Mutations in a nanobody designed against an actinomycete IclR-type HTH protein

The target was an HTH iclR-type domain-containing protein from Actinomycetes, or possibly one domain of it: MTTDRPDDVGLRARQPKAVRSALAVLEEVARCGPGVTGLEVSRNLGLPKATTYRLLNLLVEDEYLVRLPDLSGFALGRKVELLVQLSGVGGSRPGSPRDRI

The starting nanobody, numbered sequentially along its chain, was: EVQLLESGGGEVQPGGSLRLSCAASGFTFSKSYMSWYRQAPGKQREWVSTISGDSTKAYAESVKGRFTISRDNAKNTLYLQMSSLRAEDTAVYYCAREEDGVPSRSAEGADVWGQGTLVTVKP

Predicted complex (target, then binder):
């Protein structure tokens, strides 16, 4: 009810709700572990099914998520592992002025 | 408009075979995740099998090794080859498109349904 404010008329800076929702989807797959379904993600986050599915598909395309080969659900994709390696958390690094991959 | 039309159901003896078909129209079939579901009398609709646009396949444990899902993207047609049929396979079989190309193992995840085709395996 209070969400009916007229902020859509450009009186405020845009809110990047799509980015927040995409990150929430990614984090929920991580929290639930491999095999979480799109319906479970939608329910757990309180996001509409269509929105959740669109975000899941985008995250799979960008390799942040992967569809499991038995089509049971989703898991974290290779890009999450790459980001962790690039950050220097959880891995060994060659000697350098900065730890980089 | 988006339509799915199943055919190929009928009566069969235990151990017999049937091939179900589902003609699809009104959407880009080759990019969709397509599924078969079934509903036995007095039971909830249950997932049978899913196939992706590039023909990655998954099956419910109860039908693995007996049923084969396939698709012909040139004909916009989904198939289910059923063999070694048993009395417990008696059900109405439904062709379904998974919503927004997200595979599920739940009827709630499908957004387009056919009207169903009855398969009866005589005891």
């Amino acid at each position: 009810m209070t969400t009916d404010r007229p902020d859509d008329v450009g009186l405020r800076a845009r809110q990047p709700k799509a980015v927040r929702s995409a990150l929430a989807v990614l984090e929920e797959v991580a929290r639930c572990g491999p095999g979480v379904t799109g319906l479970e993600v939608s329910r757990n986050l309180g996001l509409p099914k269509a929105t959740t599915y669109r975000l899941l598909n985008l995250l799979v395309e960008d390799e942040y998520l992967v569809r499991l080969p038995d089509l049971s659900g989703f898991a974290l994709g290779r890009k999450v592992e790459l980001l962790v390696q690039l950050s220097g958390v959880g891995g060994s690094r060659p000697g350098s002025p900065r730890d980089r991959i | 408009e988006v339509q799915l039309l199943e055919s190929g159901g009928g009566e069969v003896q235990p151990g017999g075979s049937l091939r179900l078909s589902c003609a699809a129209s009104g959407f880009t079939f080759s990019k969709s995740y397509m599924s078969w579901y079934r509903q036995a009398p007095g039971k909830q609709r249950e997932w049978v099998s899913t196939i992706s646009g590039d023909s990655t396949k998954a099956y419910a444990e109860s039908v693995k090794g007996r049923f084969t899902i396939s698709r012909d993207n040139a004909k916009n047609t989904l198939y289910l080859q059923m063999s070694s049929l048993r009395a417990e396979d008696t059900a109405v079989y439904y062709c379904a498109r998974e919503e927004d190309g997200v595979p599920s193992r739940s009827a709630e995840g499908a957004d387009v349904w056919g009207q169903g085709t009855l398969v009866t395996v005589k005891p």

All structures and changes in binding described here were predicted by computation, and none was measured.

The first candidate carried Glu108Ser in the nanobody's CDR3. Glu108 lay against target Leu39, and its backbone formed a hydrogen bond to target Lys49. Under Glu108Ser, interaction with the target was predicted to be disfavoured, so the starting sequence remained the working design. The variant could not be placed reliably on the target. Serine keeps the backbone groups, so the loss probably came from giving up the reach or the charge of glutamate.

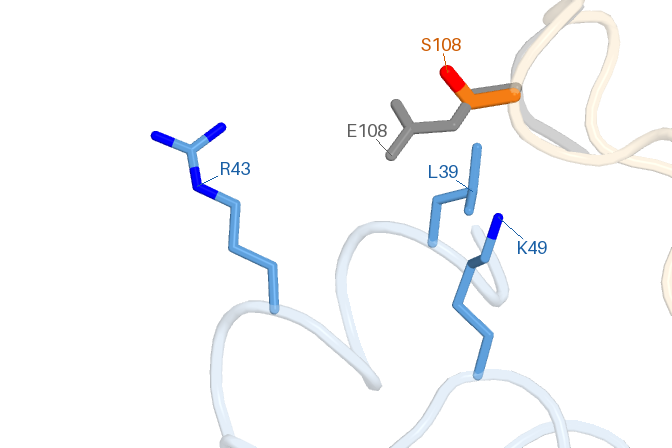
Glu108Ser is shown with target Leu39, Arg43 and Lys49, with the old side chain in gray, the new one in orange and target residues in blue. Each close-up shows one of several predicted models, with close polar atoms joined by dashes; some don't hold up in repeat predictions, and the text doesn't count them.

Tyr33Asp changed a CDR1 residue that hydrogen-bonded to target Arg67 and rested against both that arginine and target Leu71. For predicted binding, the mutation was harmful, and it was dropped. No dependable model of the complex emerged. An acid might seem a natural partner for arginine, but aspartate is much shorter than tyrosine and may have neither reached the charge nor replaced the ring's packing surface.

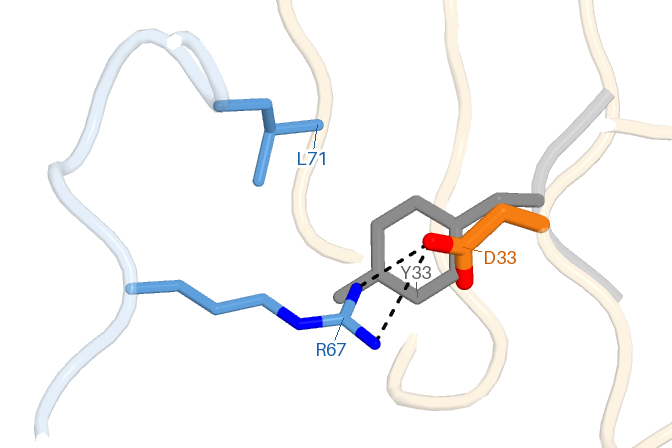
Tyr33Asp is shown with target Arg67 and Leu71.

Val102Tyr enlarged a CDR3 side chain that sat against target Tyr53 and Phe74. The computed verdict was essentially unchanged binding, and valine was kept. The tyrosine contacted target Arg67, Leu71, Gly73 and Phe74 and hydrogen-bonded to the backbone of target Leu68 and Leu71. Elsewhere, binder Ser104 gained contact with target Leu39, while binder Tyr33 and Pro103 lost target Leu71 and binder Asp100 lost target Tyr53. The gains and losses apparently cancelled.

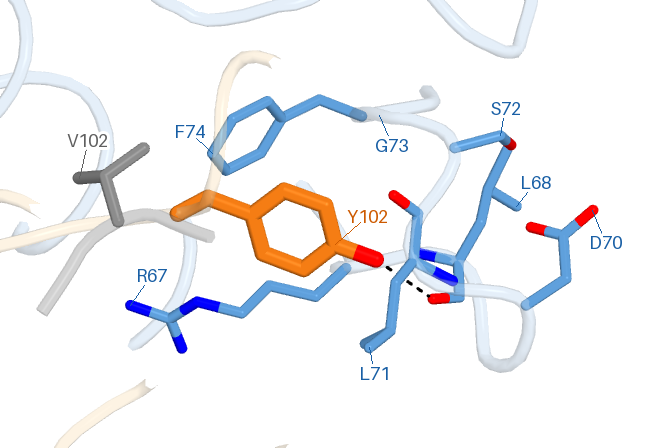
Val102Tyr is shown with target residues including Arg67, Leu68, Leu71 and Phe74.

Gly109Phe added an aromatic ring at a CDR3 position that only grazed target Leu39 and Tyr53. With this variant, the modelled interaction was disfavoured, and glycine stayed. Its bound arrangement was uncertain. Although leucine and tyrosine are reasonable partners for a ring, there may have been no room for one, or the loop may have needed a backbone shape that glycine adopts most easily.

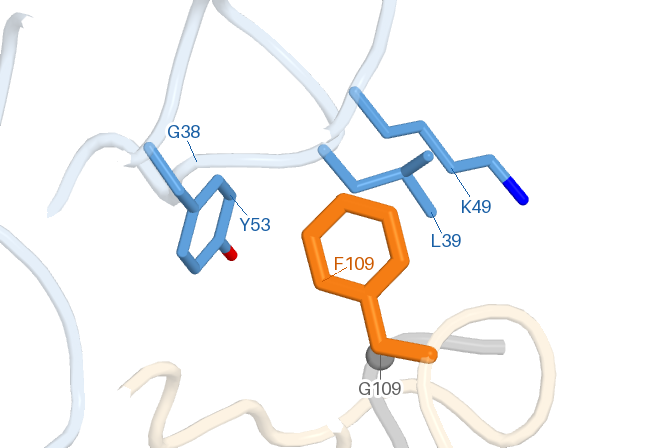
Gly109Phe is shown with target Gly38, Leu39, Lys49 and Tyr53.

Lys31Ser removed a positive charge from CDR1, where the lysine had no consistent contact with the target. For predicted binding, the mutation was inconsequential, and it was not adopted. The variant had no trustworthy placement, but the outcome was consistent with a side chain that contributed little to the interface.

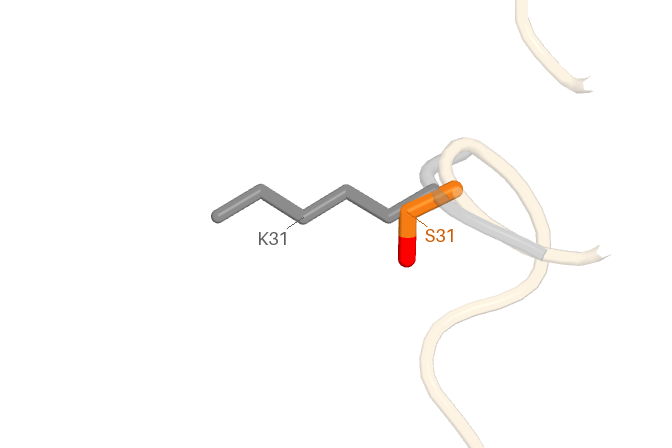
Lys31Ser is shown, with no target residue near enough to be drawn.

Gly109Arg put a long, positive side chain where glycine had brushed target Leu39 and Tyr53. The verdict was reduced binding in the prediction, and the working design stood. New contacts could not be assigned with confidence. Repulsion from nearby target Lys49 was possible, but the uncharged phenylalanine had also done poorly, making crowding or loop strain the simpler explanation.

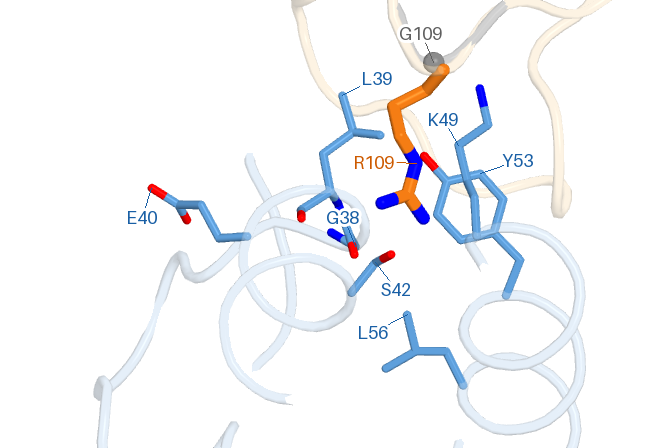
Gly109Arg is overlaid on the earlier design's pose, with target residues including Leu39, Lys49 and Tyr53.

Glu108Trp replaced the glutamate that contacted target Leu39 and, through its backbone, target Lys49. Under this mutation, interaction was expected to be disfavoured, and it was set aside. The modelling did not settle on a bound position. Since both a small polar residue and a large aromatic one had fallen short, the position seemed to depend on glutamate's charge or shape more than on bulk.

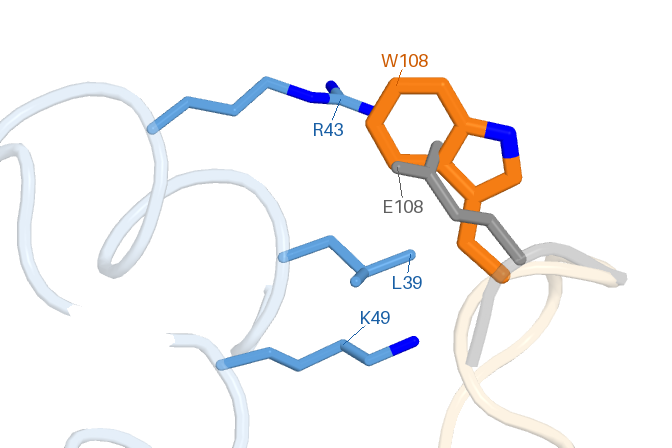
Glu108Trp is overlaid on the earlier design's pose, with target Leu39, Arg43 and Lys49.

Gly101Asn altered a CDR3 glycine whose backbone hydrogen-bonded to target Arg67. For predicted binding, it was highly beneficial, and this candidate became the working design. Asn101 made only glancing contact with Arg67 in this model, and binder Tyr33 no longer rested on target Leu71, so the contacts did not explain the gain. One possibility was that asparagine, which tolerates some backbone angles typical of glycine, preserved the turn while making the loop less flexible.

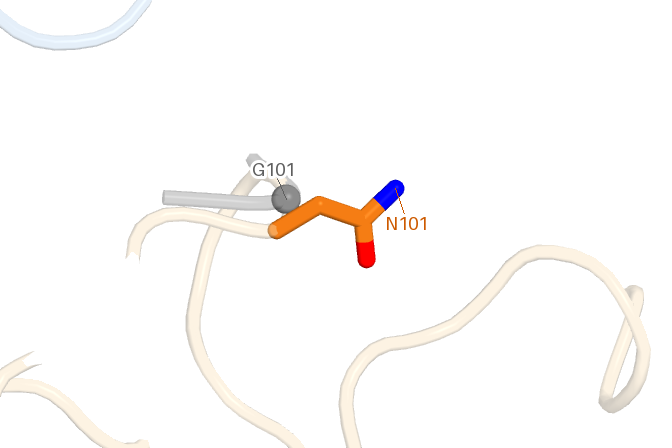
Gly101Asn is shown, with no target residue near enough to be drawn.

Gly109Met, made with Asn101 in place, introduced a flexible nonpolar chain at the glycine that skimmed target Leu39 and Tyr53. The computed verdict was greatly reduced binding, and the mutation was discarded. No reliable complex was obtained. Methionine can adapt to irregular spaces, so the result suggested a problem beyond the rigidity of phenylalanine or the charge of arginine.

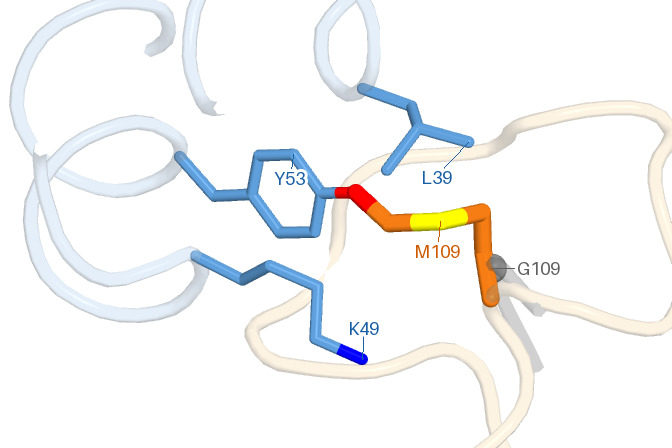
Gly109Met is shown with target Leu39, Lys49 and Tyr53.

Gly109Leu placed a branched nonpolar side chain at the same point of light contact with target Leu39 and Tyr53. Interaction was predicted to be strongly disfavoured, and glycine was retained. The binding geometry was again unresolved. Aromatic, charged, flexible and branched replacements had all done poorly, pointing to a need for little bulk or for glycine's backbone freedom. All were fairly large, so they did not distinguish between these explanations.

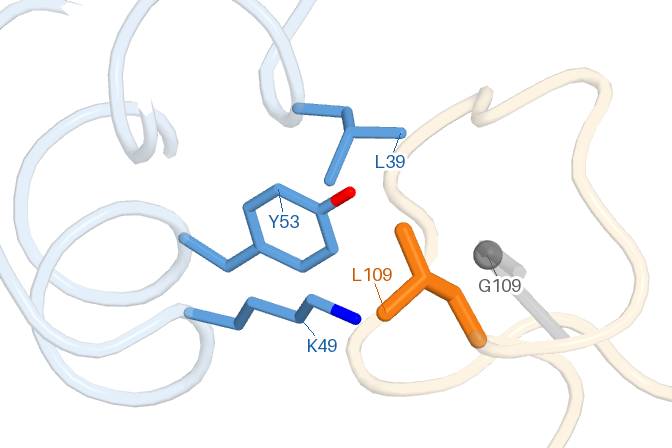
Gly109Leu is shown with target Leu39, Lys49 and Tyr53.

Ala58Val enlarged a CDR2 residue that lay against target Leu71. For modelled binding, it made little difference, and alanine stayed. Valine reached target Asp70 as well as Leu71, and binder Tyr33 regained contact with Leu71 while binder Thr50 lost it. The extra bulk seemed to redistribute packing around the leucine without improving it.

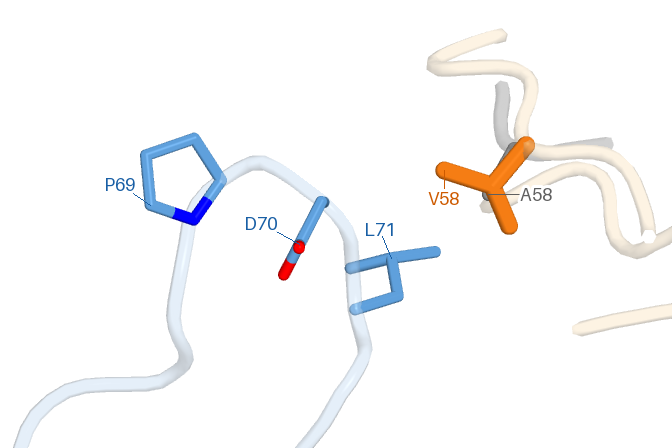
Ala58Val is shown with target Pro69, Asp70 and Leu71.

Val102Leu lengthened the side chain nestled against target Tyr53 and Phe74. The predicted verdict was sharply reduced binding, and the candidate was dropped. Its contacts could not be established. Size alone was an unlikely cause, because the larger tyrosine had been tolerated, though before Asn101 was present. Leucine may have disturbed valine's fit without offering the compensating hydrogen bonds that tyrosine made.

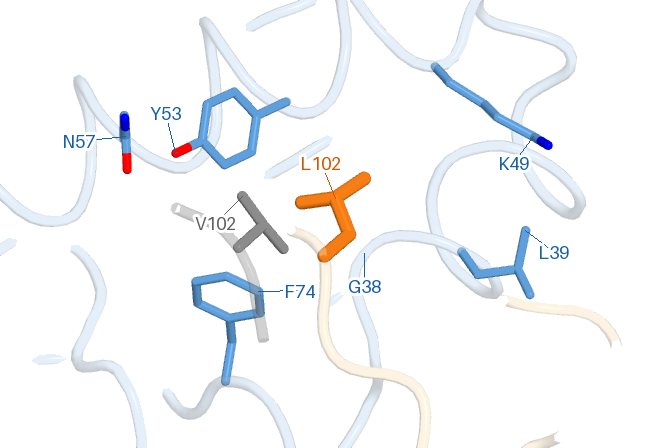
Val102Leu is shown with target residues including Leu39, Tyr53, Asn57 and Phe74.

Ser106Glu introduced an acid at a CDR3 position that had only marginal contact with target Leu39. Under Ser106Glu, interaction was predicted to be favoured, and the mutation joined Gly101Asn in the working design. Glu106 lay against Leu39 and formed a salt bridge with target Arg43. Glutamate probably suited this helix because its methylene groups could cover the leucine while its carboxylate reached the arginine one turn along.

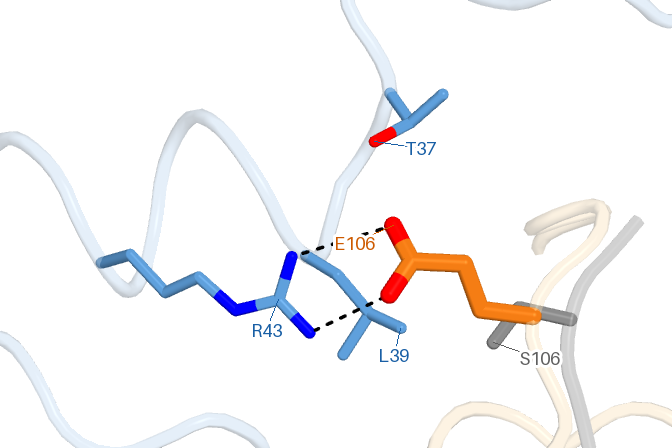
Ser106Glu is shown with target Thr37, Leu39 and Arg43.

Pro103Asn replaced a CDR3 proline that rested on target Leu71. For computed binding, it was harmful, and proline was kept. The asparagine hydrogen-bonded to the backbone of Leu71 in place of the earlier packing. That bond probably did not repay the loss of nonpolar contact and of the stiffness that proline gives a loop.

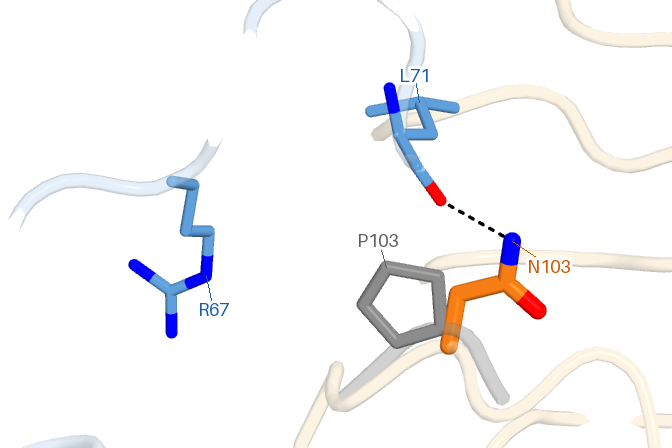
Pro103Asn is shown with target Arg67 and Leu71.

Glu99Asp shortened a CDR3 acid that formed a salt bridge with target Lys49 and leaned on target Tyr53. The verdict was about the same predicted binding, so Glu99 remained. Aspartate preserved both interactions and also packed against Lys49, while binder Asp100 gained a hydrogen bond to target Asn57. Chain length seemed to matter little as long as the charge pair survived.

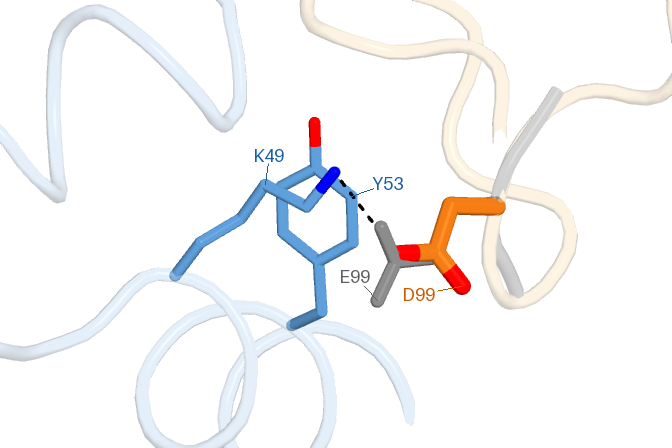
Glu99Asp is shown with target Lys49 and Tyr53.

Glu108Arg reversed the charge of a residue that, in the current working design, formed a salt bridge with target Arg43 in addition to its contacts with target Leu39 and Lys49. Interaction was predicted to be strongly disfavoured, and glutamate stayed. Arg108 found no lasting partner, and the nanobody shifted on the target. Binder Glu99 lost its salt bridge to Lys49, and both it and binder Asp100 came away from target Tyr53, while binder Tyr33, Ser52 and Asp54 picked up contacts with target Arg67. Repulsion from Arg43 and Lys49 was a likely cause, and a preference for an acid here would also account for the serine and tryptophan results.

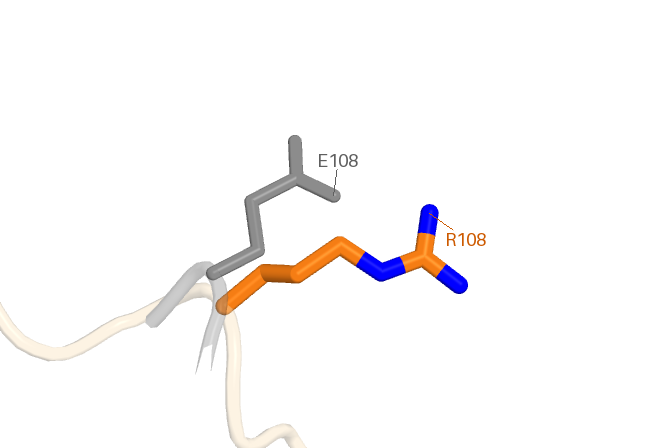
Glu108Arg is shown with the old binder overlaid on the new pose and no target residue near enough to be drawn.

Asp100Leu exchanged an acid for a nonpolar residue of similar shape in CDR3. Asp100 sat against target Tyr53, with its backbone hydrogen-bonded to target Asn57. For predicted binding, the mutation was beneficial, and it entered the working design. Leu100 kept the same contacts, so no new partner accounted for the gain. Leucine probably made a better neighbour for the aromatic ring and avoided the cost of partly removing a charge from water.

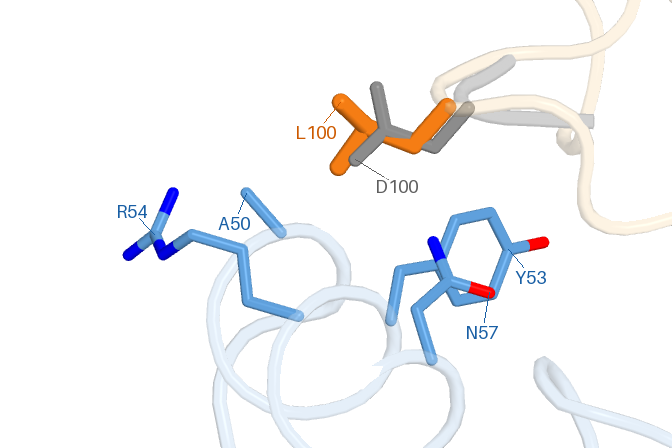
Asp100Leu is shown with target Ala50, Tyr53, Arg54 and Asn57.

The best design overall was Asp100Leu + Gly101Asn + Ser106Glu, which had a confidently modelled interface and was predicted to bind far better than the start. Its sequence was: EVQLLESGGGEVQPGGSLRLSCAASGFTFSKSYMSWYRQAPGKQREWVSTISGDSTKAYAESVKGRFTISRDNAKNTLYLQMSSLRAEDTAVYYCAREELNVPSREAEGADVWGQGTLVTVKP

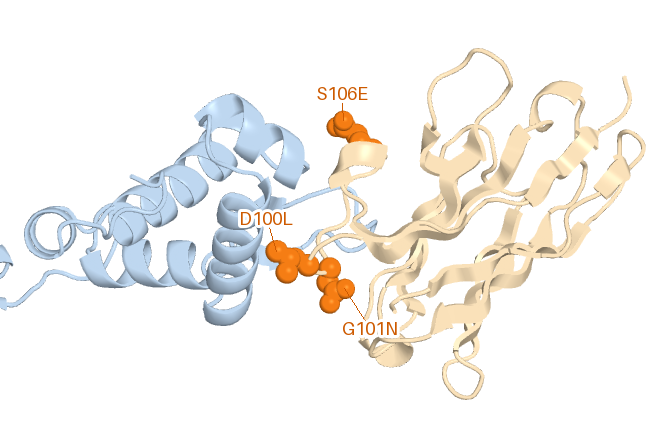
The whole final complex is shown with the target in pale blue, the binder in pale orange and the side chains of Asp100Leu + Gly101Asn + Ser106Glu as orange spheres.

Taken together, the predictions favoured a binder whose CDR3 presented acids to the basic residues on the target's helices. Binder Glu106 and Glu108 both paired with target Arg43 and, with binder Ser104, covered target Leu39. At binder position 99, either glutamate or aspartate served target Lys49. The target's aromatic patch was best matched by nonpolar side chains, with binder Leu100 on Tyr53 and binder Val102 on Tyr53 and Phe74. Asparagine was strongly preferred to glycine at binder position 101, perhaps for loop shape, since its backbone hydrogen bond to target Arg67 in the final model was one that glycine had also made. In the target's loop, Leu71 was surrounded by the compact binder residues Thr50, Thr56, Ala58 and Pro103, while binder Arg105 hydrogen-bonded to the backbone of target Asp70 and lay against target Ser72.

The predictions argued against bulky replacements for binder Gly109, against removing or especially reversing the charge at 108, and against leucine at 102, asparagine at 103 or, at least in the starting design, aspartate at 33. Larger side chains that gained contacts while displacing others, as tyrosine did at 102 and valine at 58, brought no predicted advantage.